Q: The target is a DUF2783 domain-containing protein from Cyanobacteriota: MTTQAQISPQTDAYYSLIDQLLQCPSGSEPELLNQHRDLLDLQFVQTLLQVAAMLAHQDQQEASQFLVFIARELAQQLKASAQAVTNAE

The starting nanobody, numbered sequentially, is: QVQLVESGGGLVQTGGSLRLSCAASGRTISDYIMGWFRQAPGKEREFVSSISKSGSKSFYANSVKGRFTISRDNAKNTVYLQMNSLKAEDTAVYYCAAAENNGGDPADISGYEYWGQGTQVTVSS

Computed backbone of the complex, before any changes:
């Protein structure tokens, strides 16, 4: 039996946050993401892109595009944070 | 085919404001994601802002968030970029662009099929 978790509590939390992002008023996304900083990791970026691909396949193109942009923004923030830690002496 | 013409550029001092317009002809912009890109001397063209087909979502580069506002008026077939609190680093030629396919990243320059010829914005200190 594989022990790979396909649906985990963290995965459920990722999907819940994505639903909230899709429902929140335009411009409220930074506050929402800040409230869930502990979820904002590379695995969440991958989840955003997977959901975006699914939405594009379902002809929900604006929602897909929105999630791709969030993924790009978050990936850039994660890279910047890693560089700041590396540069600290 | 969509033809895009930018206007509203000019010389402005730091802290000032400009409003750019992008008038479209040939087809209605209601079927397009509309975007603004800019190119400073010696640099590559970079994403500034875009707005979804419906106008429900707007996207901004981090360097302009809180200072620039994109909007669209489909009845006038026109897109606007309101630029406030301008800085020297905002000096560039600003290009309006349109994309029909929105299955990708709205900041990805390669997704934009139609381009204007640009309008110069110069911010002096």
């Amino acid at each position: 039996m594989t022990t790979q978790a396909q649906i985990s509590p963290q995965t459920d939390a990722y999907y819940s946050l994505i639903d909230q992002l899709l429902q929140c008023p335009s411009g409220s996304e930074p506050e929402l993401l800040n409230q869930h900083r502990d979820l904002l990791d590379l695995q969440f970026v991958q989840t955003l892109l997977q959901v975006a691909a699914m939405l594009a396949h379902q002809d929900q193109q604006e929602a897909s595009q929105f999630l791709v942009f969030i993924a790009r923004e978050l990936a850039q923030q994660l890279k910047a944070s890693a560089q700041a830690v590396t540069n600290a002496e | 085919q969509v033809q895009l013409v930018e206007s509203g550029g000019g010389l402005v001092q730091t802290g000032g404001s400009l409003r750019l317009s992008c008038a479209a002809s040939g087809r209605t912009i209601s079927d397009y994601i509309m975007g603004w890109f800019r190119q400073a001397p010696g640099k590559e063209r970079e994403f500034v802002s875009s707005i979804s087909k419906s106008g429900s979502k707007s996207f901004y580069a981090n360097s302009v968030k809180g200072r620039f506002t994109i909007s669209r008026d489909n009845a006038k077939n026109t897109v606007y970029l309101q630029m406030n609190s301008l800085k020297a680093e905002d000096t560039a030629v600003y290009y309006c662009a349109a994309a029909e396919n929105n299955g990708g990243d709205p900041a990805d320059i390669s997704g934009y099929e139609y381009w204007g010829q640009g309008t110069q914005v110069t911010v002096s200190s």

A: Every structure and effect on binding here is a computed prediction, not a measurement.

Q: Do K57R and D108E together weaken or strengthen the binder's grip?

A: They strengthen the predicted grip greatly and become the current lead. The starting design has no reliable pose. Now Arg57 in CDR2 forms a salt bridge with target Glu29 and rests against target Phe66, while Glu108 in CDR3 pairs with target Arg72. Both changes preserve charge, so reach may matter, though their effects cannot be separated.

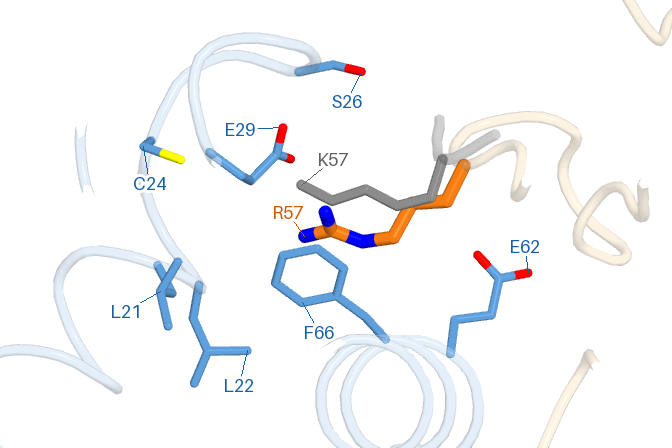
K57R, with the old side chain gray, the new orange, and target residues including Glu29 and Phe66 blue. Here and below, any dashes link polar atoms that lie close in one sampled model; the description keeps to bonds found in a majority of the models.

Q: For R57M, N102K, D105N and P106I, which way does binding go?

A: Steeply downward in the prediction, with no dependable pose. Met57 and Asn105 lack the charges that paired with target Glu29 and Arg72, a plausible cause. The trial also replaces Pro106, which lay against target Gln65 and Phe69.

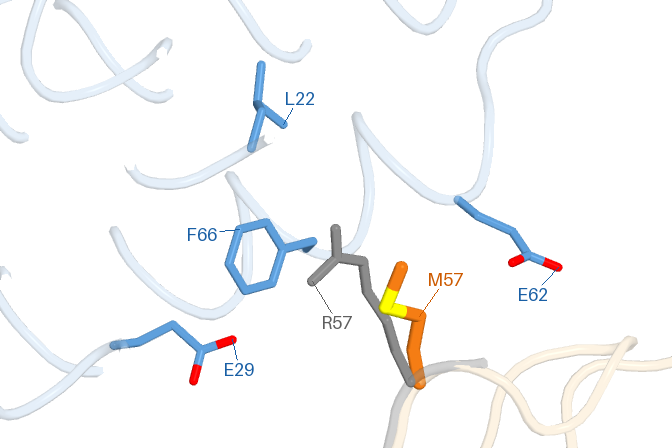
R57M overlaid on the earlier pose, near target Glu29 and Phe66.

Q: Where does affinity move with S54N?

A: Predicted affinity falls. Ser54 in CDR2 hydrogen-bonds to target Glu62 through both backbone and side chain. Asn54 loses the backbone bond, perhaps because its larger side chain fits less neatly.

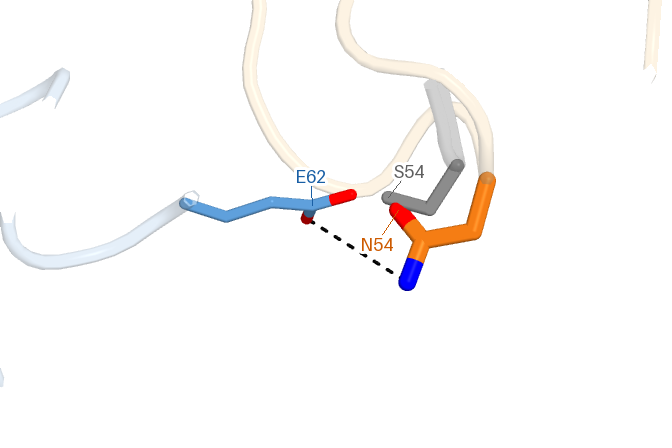
S54N beside target Glu62.

Q: Would K53R, A99S, P106F and A107I mature affinity?

A: No, they badly erode predicted affinity, leaving the pose uncertain. Binder Lys53 and Ala99 had little or no contact, but Pro106 and Ala107 sat against the target helix around Phe69. Bulkier replacements may crowd that surface.

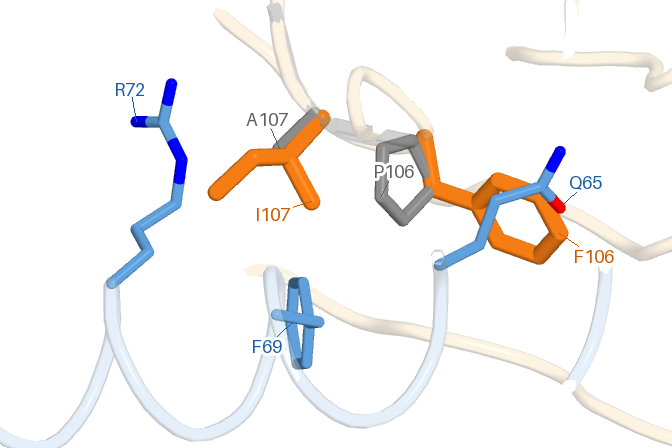
P106F and A107I overlaid on the earlier pose, near target Gln65, Phe69 and Arg72.

Q: Should K53T bind worse than the current lead?

A: No, it is expected to bind better and takes over as the current lead. Lys53 in CDR2 only grazed target Glu62, whereas the short, hydroxyl-bearing Thr53 hydrogen-bonds to it. Binder Ile33 also gains contact with target Gln65, and binder Asn101 with target Gln61 and Gln65.

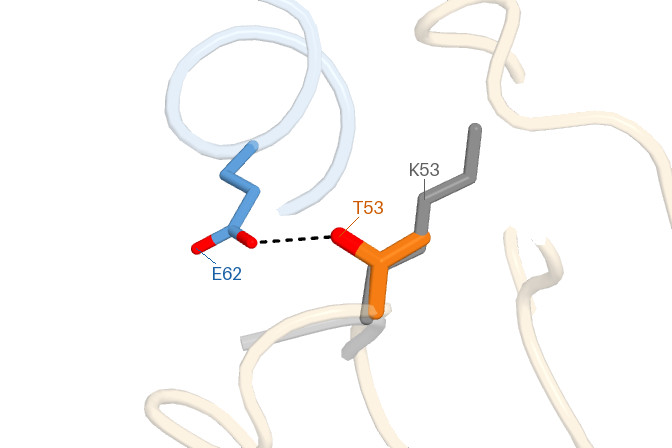
K53T beside target Glu62.

Q: Is S52K with A107L a downgrade?

A: Yes, a large predicted downgrade, with no trustworthy pose. Binder Ser52 lay against target Glu62, and Ala107 against target Phe69 and Arg72. Lysine might seem suited to a glutamate neighbor, but either larger side chain could disturb the fit.

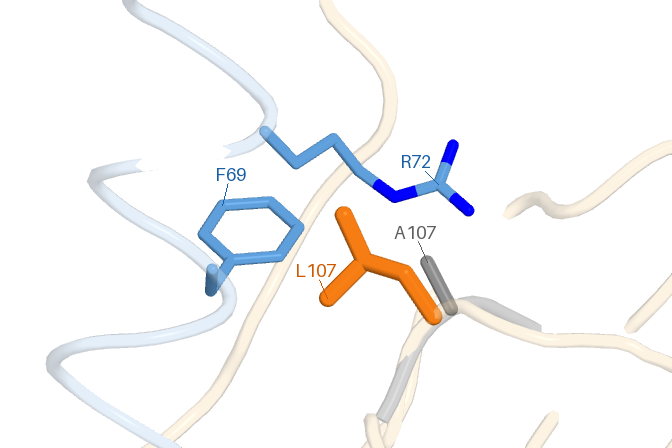
A107L overlaid on the earlier pose, near target Phe69 and Arg72.

Q: What do S52L, T53K, G103P and G104T do to the grip?

A: They strengthen it in the prediction, making this the current lead. Leu52 touches target Gln65 as well as Glu62, and the restored Lys53 bonds to Glu62 through its backbone. In CDR3, the backbone bond from position 103 moves from target Ser64 to Gln65, and Thr104 settles against target Val68. Replacing two glycines may also stiffen the loop.

Binder Arg57 bonds to the backbone of target Leu22 and regains its salt bridge to Glu29, while binder Ile33, Phe59 and Asn101 lose some packing. No single change can take the credit.

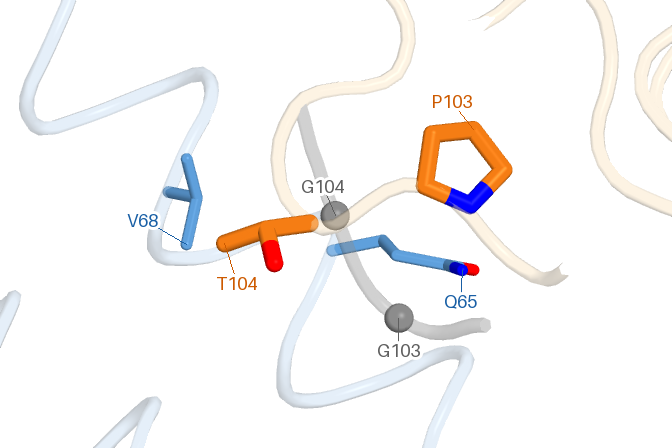
G103P and G104T near target Gln65 and Val68, with the old binder overlaid on the new pose.

Q: Which way does binding shift with S54L, S56N, P103Q and D105I?

A: Far downward, as modelled, and the pose becomes unreliable. Both serines hydrogen-bonded to target Glu62, Pro103 bonded to target Gln65, and Asp105 paired with target Arg72. Leucine and isoleucine cannot replace polar side-chain bonds, which may explain the drop.

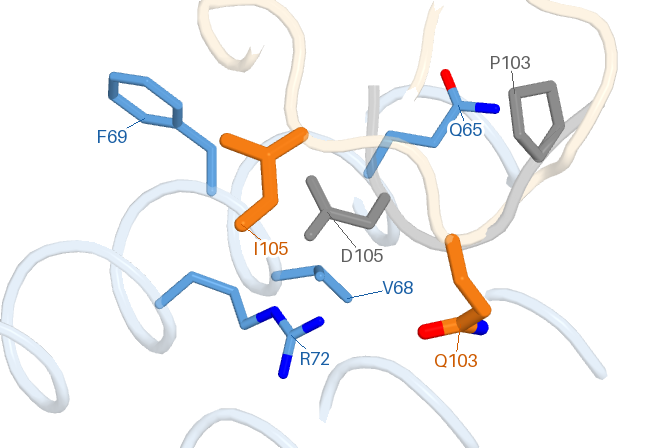
D105I and P103Q near target Gln65, Val68 and Arg72.

Q: Where does S54N take affinity in the current lead?

A: Downward again, by prediction. Asn54 keeps one hydrogen bond to target Glu62 but loses the backbone bond, as does binder Lys53. Binder Leu52 loses contact with target Gln65, and Arg57 its bond to target Leu22, suggesting that the disturbance spreads along CDR2.

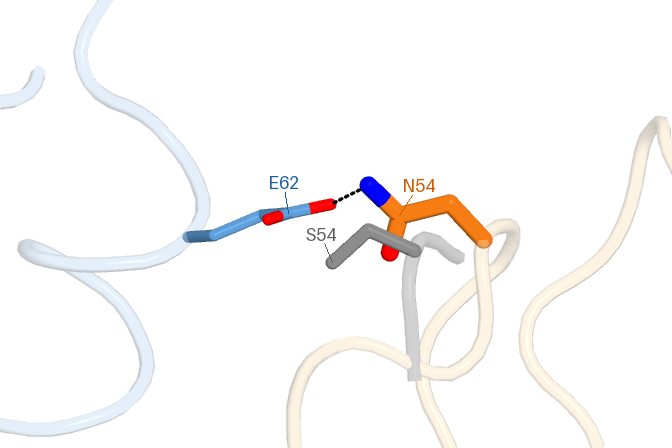
S54N beside target Glu62.

Q: Are S54P, R57P, T104E and A107P affinity-maturing?

A: No, computed affinity drops sharply and no clear pose emerges. Proline lacks the donors with which Ser54 held target Glu62 and Arg57 held target Glu29 and the backbone of Leu21, Leu22 and Cys24. Glu104 also puts a charge where threonine met the target's nonpolar Val68. Any of these could contribute.

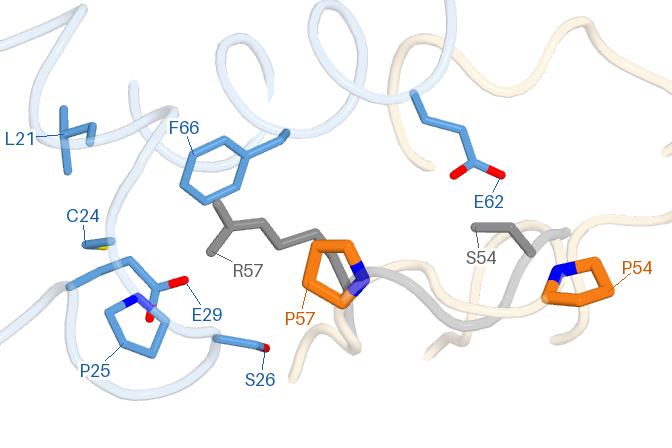
R57P and S54P overlaid on the earlier pose, near target Cys24, Glu29 and Glu62.

Q: Should S58D with D105W bind worse than the current lead?

A: Yes, much worse in the prediction, without a settled pose. Binder Ser58 only brushed target Ser26, so the likelier cause is exchanging Asp105, a salt-bridge partner of target Arg72, for a bulky neutral ring.

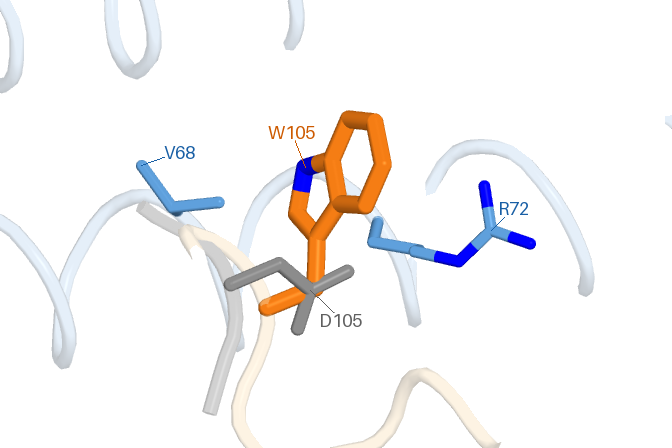
D105W near target Val68 and Arg72.

Q: Would S54R with D105Q count as a downgrade?

A: Yes, a severe predicted one, with the pose in doubt. Arg54 removes the hydroxyl that held target Glu62, and Gln105, though polar, has no charge to offer target Arg72. Both ends of the interface may suffer.

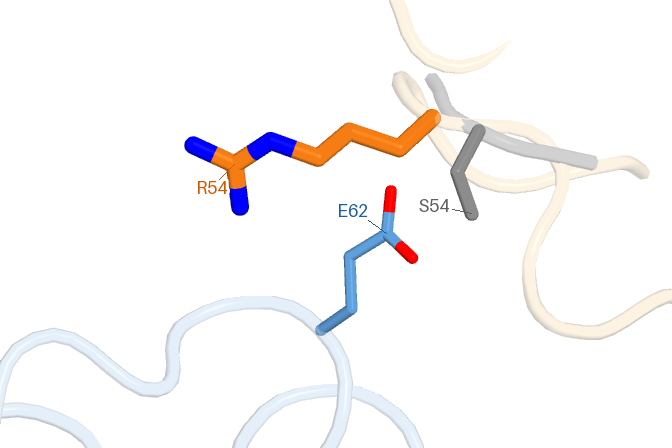
S54R beside target Glu62.

Q: Does S54L alone weaken or strengthen the grip?

A: It weakens the modelled grip greatly. Leu54 keeps the backbone bond to target Glu62 but replaces the side-chain bond with nonpolar contact, apparently a poor trade beside a carboxylate. This change alone could account for the earlier drop in the combination containing it.

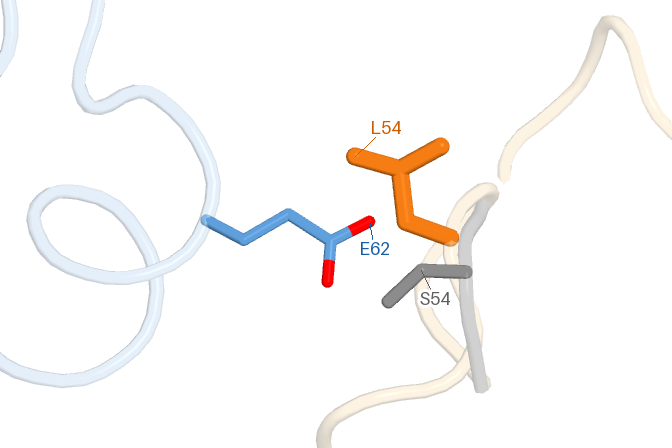
S54L beside target Glu62.

Q: In which direction do L52S, R57Y, D105Y and E108Y send binding?

A: Sharply downward in the prediction, leaving no credible pose. The tyrosines remove the charges that paired with target Glu29 and Arg72, and Ser52 offers target Gln65 less surface than leucine did. Aromatic bulk seems a poor substitute for those salt bridges.

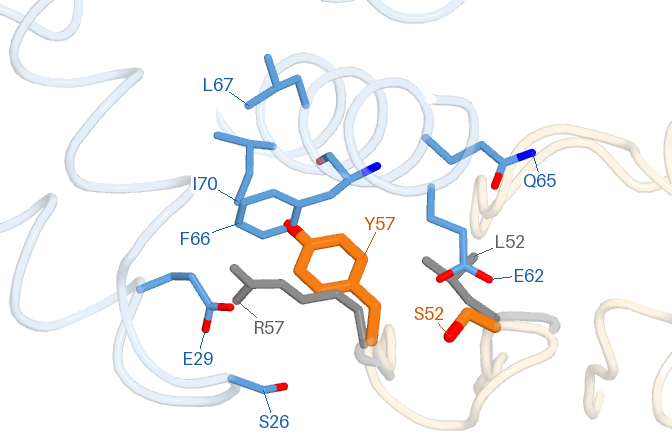
R57Y and L52S overlaid on the earlier pose, near target Glu29, Glu62, Gln65 and Phe66.

Q: How does affinity move with S54R and T104F?

A: Predicted affinity falls a long way. Phe104 reaches target Ala52 and Ala53 as well as Val68, but Arg54 scarcely meets target Glu62 despite their opposite charges. Binder Arg57 also loses its bond to target Leu22, and Glu108 its salt bridge to target Arg72. The extra packing does not appear to compensate, though phenylalanine's own effect is unknown.

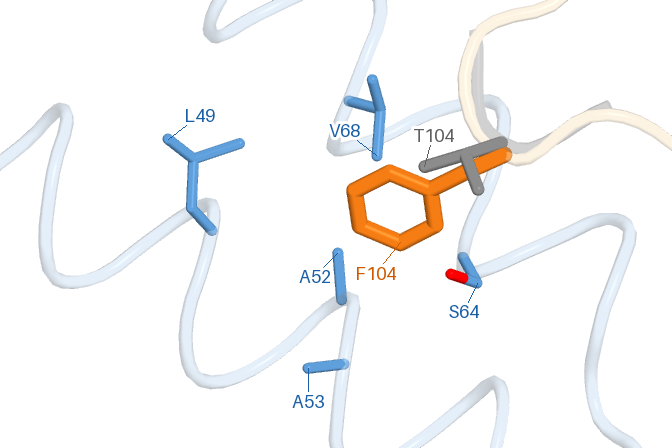
T104F near target Ala52, Ala53 and Val68.

Q: Would F59L mature affinity?

A: No, predicted affinity stays about flat, and the current lead stands. Phe59 in CDR2 touches target Phe66 and Phe69, while Leu59 keeps only Phe69. Binder Leu52 also loses contact with target Gln65. A smaller hydrophobic side chain seems sufficient here.

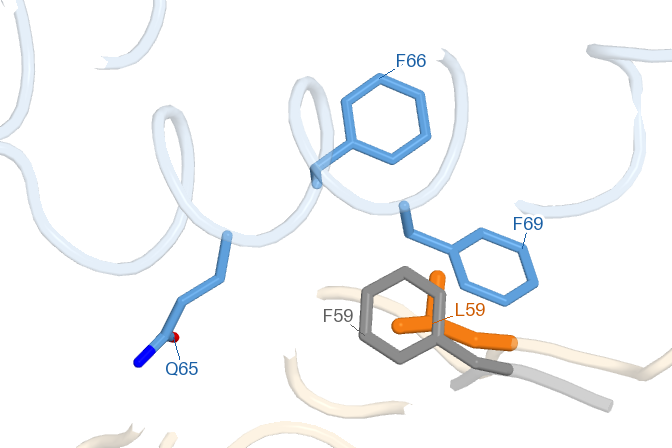
F59L near target Gln65, Phe66 and Phe69.

Q: Which design is best overall?

A: The one carrying S52L, K57R, G103P, G104T and D108E, with lysine restored at 53. It has a well-defined modelled interface and is predicted to bind far better than the start.

Its sequence is: QVQLVESGGGLVQTGGSLRLSCAASGRTISDYIMGWFRQAPGKEREFVSSILKSGSRSFYANSVKGRFTISRDNAKNTVYLQMNSLKAEDTAVYYCAAAENNPTDPAEISGYEYWGQGTQVTVSS

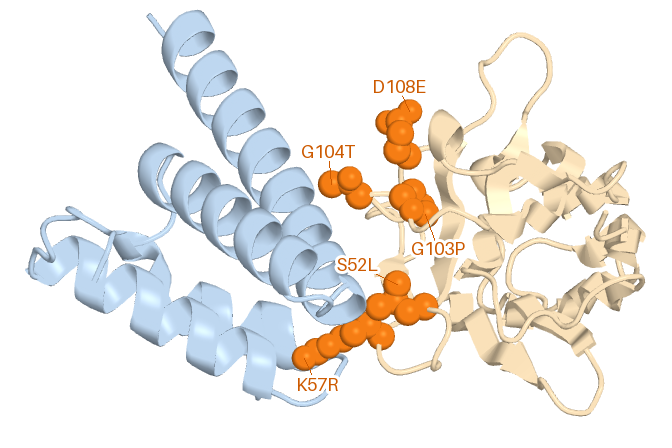
The final complex, with the target pale blue, the binder pale orange and side chains that differ from the start as orange spheres.

Q: What does this target want from a binder?

A: The predictions favor polar anchors around a hydrophobic patch. In CDR2, they favor small hydroxyl side chains at 54 and 56 for target Glu62, and arginine at 57 for target Glu29 and the backbone near Leu22. In CDR3, acidic residues at 105 and 108 pair with target Arg72, and the binder's framework Lys65 adds a salt bridge to target Glu73.

Between these anchors, binder Phe47, Phe59 and Ala107 cover target Phe69, with leucine tolerated at 59. Binder Leu52, Pro103 and Pro106 meet target Gln65, and Thr104 meets target Val68.

The clearest thing to avoid is replacing binder Ser54, where both asparagine and leucine lower predicted binding on their own. Removing the charge at binder position 57 or 105, or enlarging Ala107, also looks unfavorable, although that evidence comes only from combined changes.